Biochemist: The target is large ribosomal subunit protein eL27: MGKFMKPGKVVLVLAGRYSGRKAVIVKNIDDGTSDRPYSHALVAGIDRYPRKVTAAMGKKKIAKRSKIKSFVKVYNYNHLMPTRYSVDIPLDKTVVNKDVFRDPALKRKARREAKVKFEEKYKTGKNKWFFQKLRF

The starting antibody Fv, numbered sequentially along each chain, is: VH: QVQLQQSGSEMARPGASVKLPCKASGDTSTILLIHWVKQRHGHGPEWIGNILSLDGVSNYAEKFKNKVTLTVDRSSRTVYMHLSRLTSEDSAVYYCTRREFKTTLFYWGQGTSLTVSS VL: DILMTQTPLSLPVSLGDQASISCRSSQNLVDDDGQTFLEWYLQRPGQSPKLLIYKASNRFSGVPDRFSGSGSGTDFTLKISRVEAEDLGIYYCFQYFLRPYTFGGGTKLEIK

A model of the two together, with the target as the first chain:
């Protein structure tokens, strides 16, 4: 259980606003905290997935279709479903951490960091499964 | 419309093992999160665990961790629940359910009635 | 484990009566976003359970408006404004806030 919830692990969100979305574990907290006395994790995920692009498209159209809307959120483990997939997307932990939820400006910066790093990874063509919207 | 097909009845002897199928109909490209629920006669339901069809990753209630193994055959879109070292306490109806990601535990199979007797 | 306690265990009614079923959880079922992880199910004889109410108060698609759910935190109520014959059976509350997910012991709604 905690073995699957390590930084870089891809998870499915099972409940709430982002149910059905994929996210990556940023920080796992297997033993809980005083304010959340259960296993939980900070995740960064994809709210709006990028659209498919082809080599025939112009650079402007490719850039527009490659945009990602991200989210950051803390979930208890029971609302995350681990997958076999992992991604190597280096998020700056001084920007993306649990403290950002105290301040809307910090939360916006954290979402932007995730967005930028996800878009950079998407453009490499790697980890295609992470960037594809799932059917349920 | 029924989307989950289960066997109706299964019989087994104490000490044996059994493998209960749950077959999903519909689009083969869809990802399934299948939950299993045990209900003994005259008792309320108990959640056993779940399995993701994508990769077979499973979670179990601690009570069932050494009794139950969940597997998936993606080509046939069938989830299996394997029960081992059967006793009379394992006699129950076993439901599989498919969760919609906006709601929970909505699509229920008809249940498999397992009888364990000598 | 989160204990789910339902009252009453049996609720005899006449058709057309109002019915009220209580469910208490041993822990708060509301997350940081204000979402409540509580559902109500009806199990008619010989059938699998059917979802009535999700997130404590939202009727599932196709559920008649005579069913209403209320409550938050640890105390929850299901009300049926006018009981019909199709409403008879066993009602379960269900939490999915923490694993293992747990059901209440049930409330049997039956004719006097």
């Amino acid at each position: 259980m905690g073995k699957f919830m390590k930084p870089g692990k891809v998870v499915l969100v099972l409940a709430g606003r982002y149910s059905g979305r994929k996210a990556v574990i940023v920080k796992n907290i297997d033993d809980g905290t005083s304010d959340r006395p259960y296993s939980h994790a900070l995740v960064a995920g994809i709210d709006r997935y990028p659209r498919k692009v082809t080599a025939a498209m112009g650079k402007k159209k490719i850039a527009k279709r490659s945009k990602i809307k991200s989210f950051v959120k803390v979930y208890n483990y029971n609302h995350l479903m681990p997958t076999r997939y992992s991604v190597d997307i280096p998020l700056d932990k001084t920007v993306v951490n649990k403290d950002v939820f105290r301040d809307p400006a910090l939360k916006r910066k954290a979402r932007r960091e995730a967005k930028v790093k996800f878009e950079e990874k998407y453009k490499t063509g790697k980890n295609k499964w992470f960037f594809q919207k799932l059917r349920f | 419309q029924v989307q989950l097909q289960q066997s109706g009845s299964e019989m087994a002897r104490p000490g044996a093992s059994v493998k209960l199928p749950c077959k999903a109909s519909g689009d083969t490209s869809t990802i399934l999160l299948i939950h299993w629920v045990k209900q003994r006669h005259g008792h309320g339901p108990e959640w056993i665990g779940n399995i993701l069809s994508l990769d077979g990753v499973s979670n179990y209630a601690e009570k069932f961790k050494n009794k139950v193994t969940l597997t998936v055959d993606r080509s046939s879109r069938t989830v299996y629940m394997h029960l081992s070292r059967l006793t009379s306490e394992d006699s129950a109806v076993y439901y599989c359910t498919r969760r919609e990601f906006k709601t929970t535990l909505f699509y229920w199979g008809q249940g498999t009635s397992l009888t364990v007797s000598s | 484990d989160i204990l789910m306690t339902q009252t009453p265990l049996s609720l005899p009614v006449s058709l057309g009566d109002q019915a009220s079923i209580s469910c208490r959880s041993s822990q708060n079922l509301v997350d940081d976003d204000g979402q409540t992880f509580l559902e109500w199910y009806l199990q008619r004889p010989g059938q699998s359970p059917k979802l009535l109410i999700y997130k404590a108060s939202n009727r599932f698609s196709g559920v008649p408006d005579r069913f209403s759910g209320s409550g938050s935190g640890t105390d929850f109520t299901l009300k049926i404004s006018r009981v019909e014959a199709e409403d008879l059976g066993i009602y379960y509350c269900f939490q999915y806030f923490l694993r293992p997910y747990t059901f209440g012991g049930g409330t049997k709604l039956e004719i006097k």

Structural biologist: All structures and binding effects here are computed estimates, untested by experiment.

Biochemist: With H: and L: marking the binder's heavy and light chains, and target residues unprefixed, the first candidate is H:I31V + H:F101L + L:Q35E. H:I31 touches L134, R135 and F136; H:F101 touches L14, S19, G20 and F136; L:Q35 grazes G16 and R17. Which way does binding move?

Structural biologist: Upward, in the prediction, making this the working design. Both smaller hydrophobic residues keep their backbone hydrogen bonds and most packing, while L:E35 stays peripheral. They may fit more comfortably, but no mutation earns individual credit.

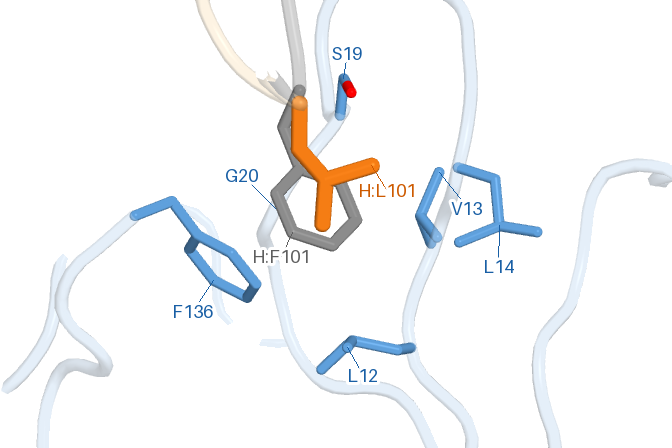
H:F101L, with the old side chain gray, the new one orange, and target residues including L14, S19 and F136 blue. Here and below, any dashes link polar atoms that lie close in one sampled model; the text goes by what most predictions agree on, which may be fewer bonds.

Biochemist: In H:L52Y + H:L101I, the first leucine rests against L12 and M81, the second against L14, G20 and F136. Does the binder attach better?

Structural biologist: No, it is predicted to attach less well. The tyrosine trades L12 for P82, the isoleucine loses L14, and H:V31 loses its bond to R135. Leucine's shape may suit this hydrophobic patch better.

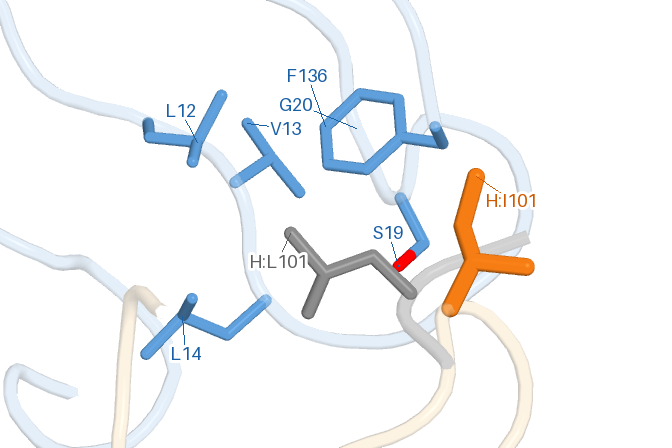
H:L101I beside L14, S19, G20 and F136.

Biochemist: Take H:V31S + L:R99I. H:V31 lies along L134 to F136, and L:R99 hydrogen-bonds to N78 and L80. Helps, hurts, or neutral?

Structural biologist: It hurts predicted binding badly. No reliable placement of the binder emerges, so blaming lost hydrophobic packing or hydrogen bonds is conjecture.

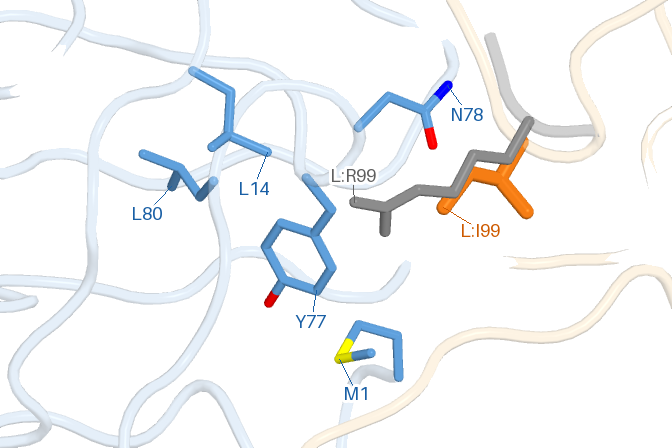
L:R99I with M1, N78 and L80.

Biochemist: H:L101F + L:L98V restores the phenylalanine by L14 and F136 and shortens a leucine touching Y38. The effect?

Structural biologist: Negative, as modeled. H:F101 contacts only S19, L:V98 moves to N78, and L:F97 also loses Y38. Uncovering that aromatic ring may contribute.

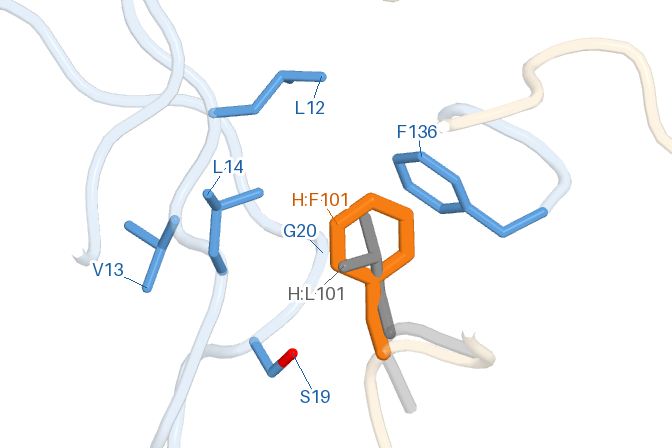
H:L101F near L14, S19 and F136.

Biochemist: For H:L33W + H:L101S + H:K102T, both leucines touch L14, H:L33 also meets M81, and the lysine sits near the similarly charged K133. Where does binding go?

Structural biologist: Sharply downward in the prediction, with no dependable bound arrangement. Crowding by tryptophan and lost packing with serine could outweigh any relief of charge repulsion.

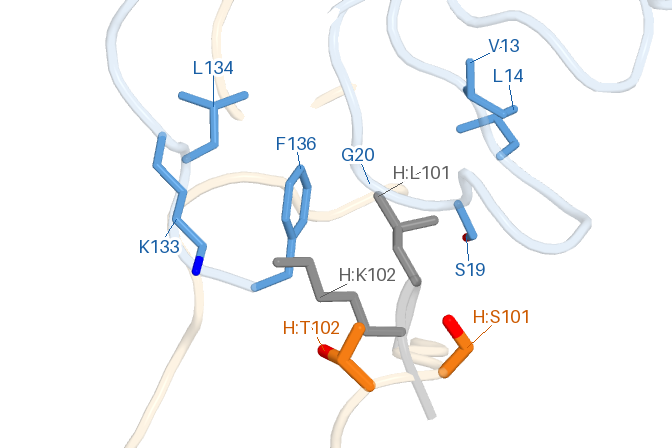
H:L101S + H:K102T overlaid on the earlier design's pose, near L14, K133 and F136.

Biochemist: H:S29N + H:D55S replaces the hydrogen-bond partners of R135 and the R84 backbone, respectively. Is attachment better?

Structural biologist: No, it is expected to weaken. H:N29 only brushes R135, and H:S55 rests against T83. H:L54 gains a backbone bond to R84, apparently too little compensation.

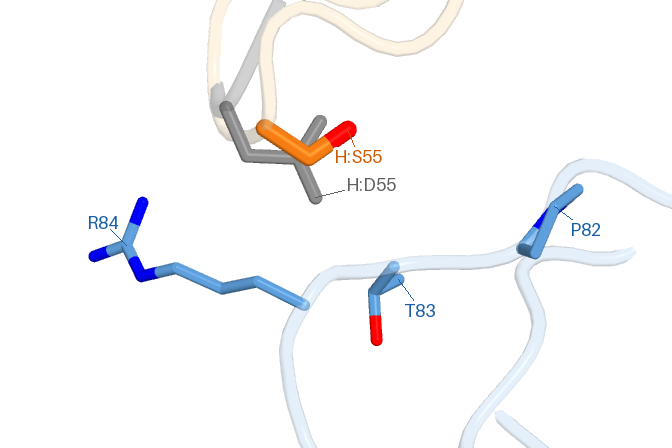
H:D55S beside P82, T83 and R84.

Biochemist: H:D27N + H:S29A + H:D55S changes those same two partners plus an aspartate grazing R135. How does it rate?

Structural biologist: It hurts computed binding. H:N27 has no stable contact, H:A29 meets F136, and H:S55 bonds to the P82 backbone. Removing negative charges near R84 and R135 is a plausible cost.

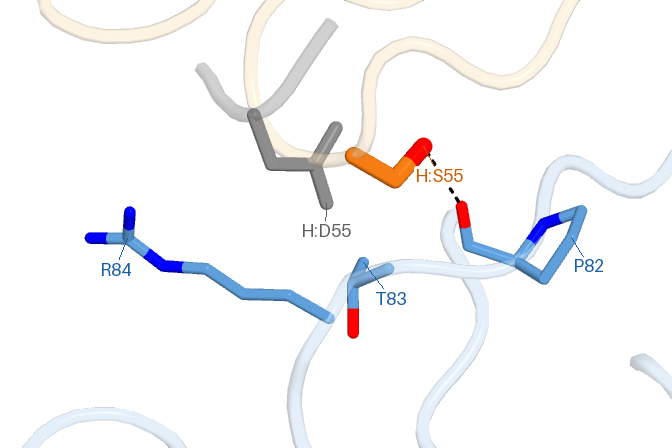
H:D55S with the P82 to R84 stretch.

Biochemist: In H:R98F + L:R99Y, the heavy-chain arginine skims F136, while the light-chain one bonds to N78 and L80. What's the effect?

Structural biologist: Roughly neutral, by prediction, so the working design stands. H:F98 makes no lasting contact, and L:Y99 leans against N78. A new salt bridge from L:D31 to K73 may offset lost bonds to R84 and R135.

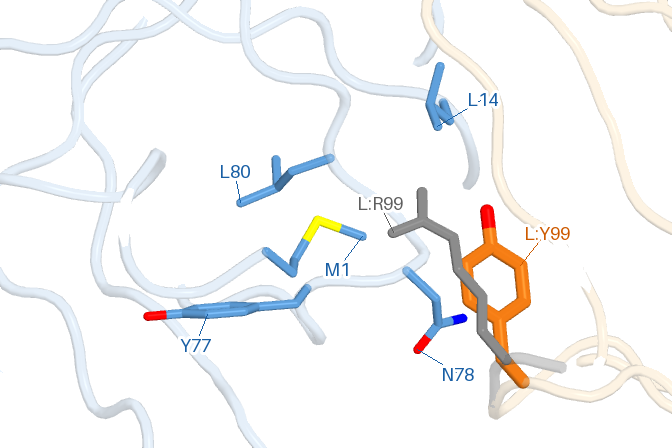
L:R99Y near M1, N78 and L80.

Biochemist: H:R99T + L:R99F replaces a heavy-chain arginine without stable target contact and that same light-chain arginine. Which direction does binding take?

Structural biologist: Upward, as modeled, and both mutations join the working design. L:F99 lies against N78 without the arginine's hydrogen bonds, H:T99 remains unengaged, and some packing elsewhere disappears. The contacts don't explain the gain, though shedding positive charge might suit this basic target.

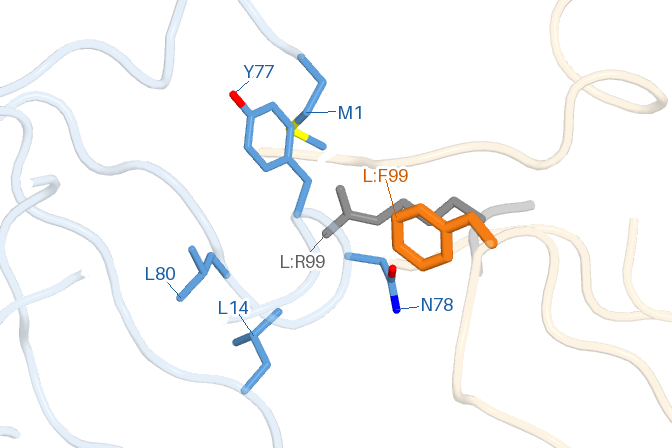
L:R99F beside M1, N78 and L80.

Biochemist: Consider H:V31A + L:F97Y. The valine touches F136 and pairs with R135 backbone to backbone; the phenylalanine covers Y38. Does it attach better?

Structural biologist: No, predicted attachment falls. H:A31 hardly reaches the target, and L:Y97 loses Y38 despite adding a backbone bond to H79. Both positions probably need their nonpolar packing.

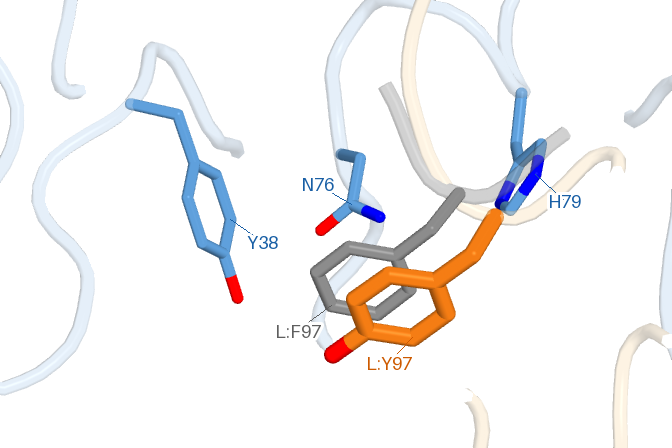
L:F97Y with Y38, N76 and H79.

Biochemist: H:T104V + L:F97S alters a threonine brushing L14 and, again, the ring against Y38. Helpful, harmful, or neutral?

Structural biologist: Harmful, in the prediction. H:V104 has no steady partner. L:S97 keeps the backbone bonds to N76 and N78 but loses Y38, suggesting those bonds cannot substitute for the ring.

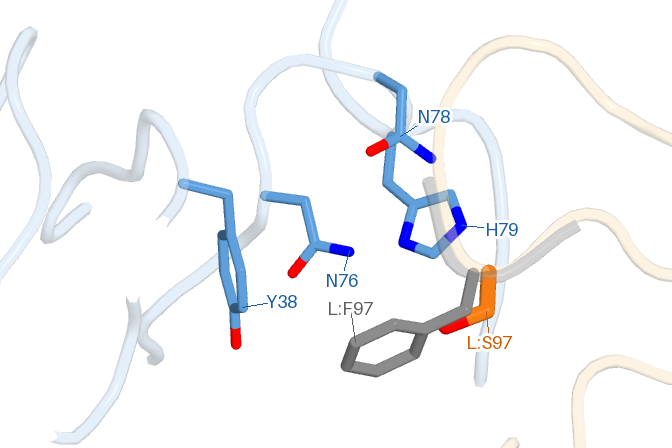
L:F97S near Y38, N76 and N78.

Biochemist: With L:D33T + L:F37P, the outgoing aspartate forms a salt bridge with K73, and the phenylalanine touches H79. What's the effect?

Structural biologist: Strongly negative, as computed. L:T33 settles against A15 and G16, L:P37 loses contact, and L:Y96 loses its bond to H79. Beyond the missing salt bridge, proline may distort the loop.

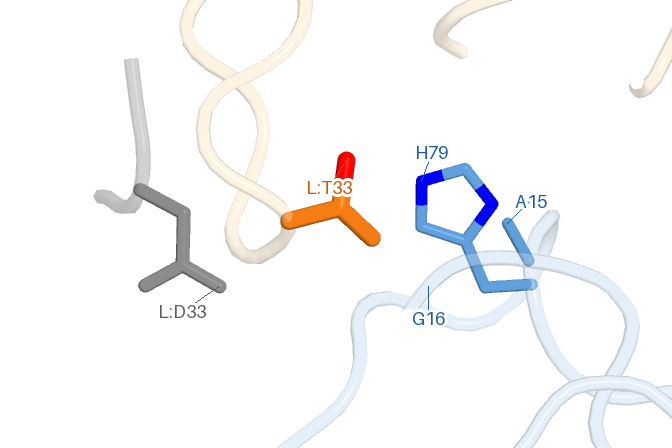
L:D33T near A15, G16 and H79, with the old binder overlaid on the new pose.

Biochemist: H:S29Q + L:Y101S changes a serine hydrogen-bonded to R135 and a tyrosine hydrogen-bonded to N78. Which way is binding pushed?

Structural biologist: Upward, the prediction says, so this becomes the working design. H:Q29 lies along R135, and L:S101 still bonds to N78. H:L33, H:D55 and H:V57 gain packing with M81, R84 and T83, respectively. The pair may let the heavy chain settle closer.

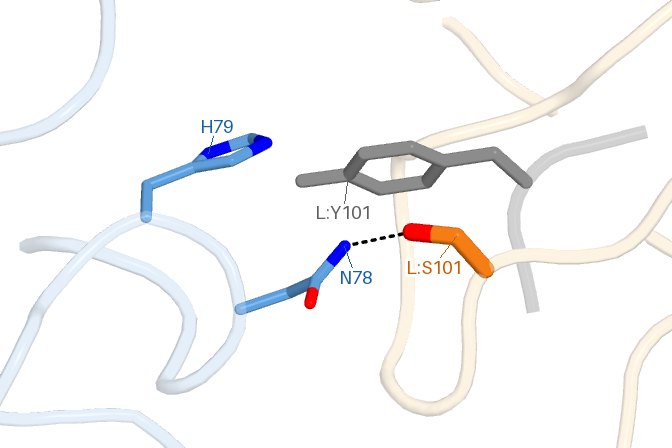
L:Y101S beside N78 and H79.

Biochemist: In H:S58A + H:K102R, the serine skims M81, and the lysine now lacks a stable contact. Any better attachment?

Structural biologist: No, it is predicted to be about as before, and neither mutation is kept. H:A58 grazes F4 and H:R102 stays unengaged, so both positions seem peripheral.

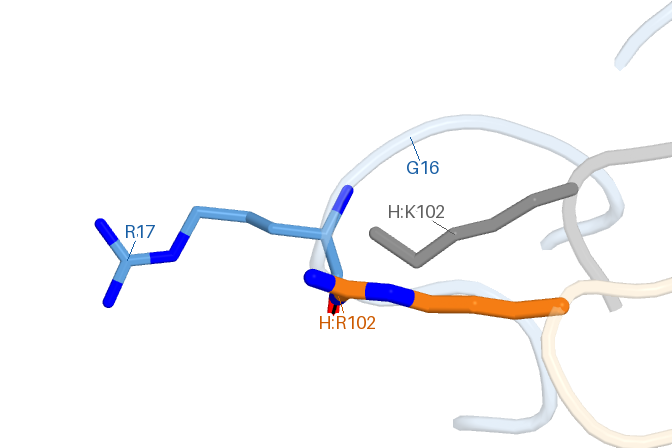
H:K102R with G16 and R17.

Biochemist: How would you rate H:L33R + H:L101I + L:F97W? Currently H:L33 touches L14 and M81, H:L101 touches S19 and F136, and L:F97 covers Y38.

Structural biologist: It hurts modeled binding greatly. The binder shifts: H:R33 bonds to the L80 backbone, H:I101 retains only F136, and L:W97 leaves Y38 to lie against N76 and H79. A charge in the hydrophobic patch is one suspect, but the mutations aren't separated.

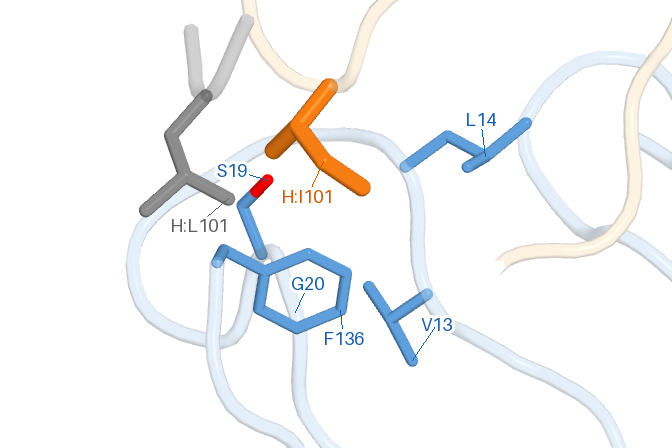
H:L101I near L14, S19 and F136.

Biochemist: L:Y96F + L:S101A removes two hydroxyls. The tyrosine bonds through its backbone to N78 and H79, and the serine bonds to N78. The effect?

Structural biologist: Negative, by prediction. L:F96 preserves its backbone bonds, while L:A101 loses N78, making the serine hydroxyl the likelier loss.

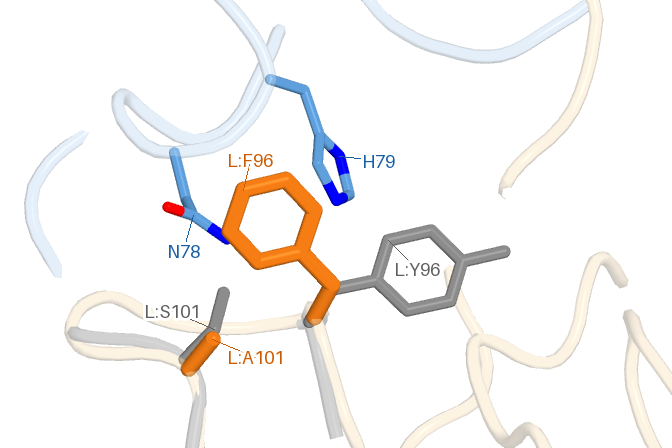
L:Y96F + L:S101A beside N78 and H79.

Biochemist: Which design comes out best overall?

Structural biologist: The one carrying H:S29Q + H:I31V + H:R99T + H:F101L + L:Q35E + L:R99F + L:Y101S. It is predicted to bind far better than the start, with a confidently modeled interface. Its sequence is: VH: QVQLQQSGSEMARPGASVKLPCKASGDTQTVLLIHWVKQRHGHGPEWIGNILSLDGVSNYAEKFKNKVTLTVDRSSRTVYMHLSRLTSEDSAVYYCTRTELKTTLFYWGQGTSLTVSS VL: DILMTQTPLSLPVSLGDQASISCRSSQNLVDDDGETFLEWYLQRPGQSPKLLIYKASNRFSGVPDRFSGSGSGTDFTLKISRVEAEDLGIYYCFQYFLFPSTFGGGTKLEIK

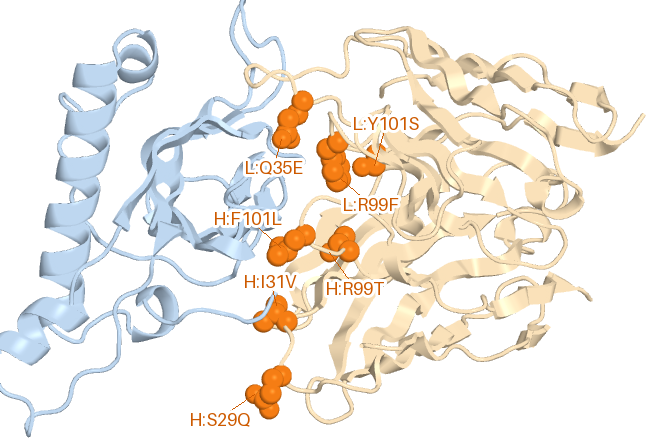
The whole final complex, with the target pale blue, the binder pale orange and side chains differing from the start as orange spheres.

Biochemist: What does this target want from a binder?

Structural biologist: The predictions favor medium-sized hydrophobic side chains on the heavy chain: H:V31 and H:L101 around F136, H:L33 and H:L52 over L12, L14 and M81, H:V57 along M81 to T83, and H:L54 against Y85 and W129. On the light chain they favor phenylalanines, with L:F37 at H79, L:F97 at Y38 and L:F99 at M1 and N78, plus a small hydrogen-bonding L:S101 for N78.

Aspartates complement the basic residues: H:D27 meets R135, alongside H:Q29, while H:D55 meets R84, L:D32 meets R36 and L:D33 meets K73.

Because mutations come in groups, individual preferences remain inferences. Still, the predictions argue against removing those acidic contacts, shrinking H:V31, putting bulk or charge in place of H:L33, replacing L:F37 with proline, or giving up the packing against Y38.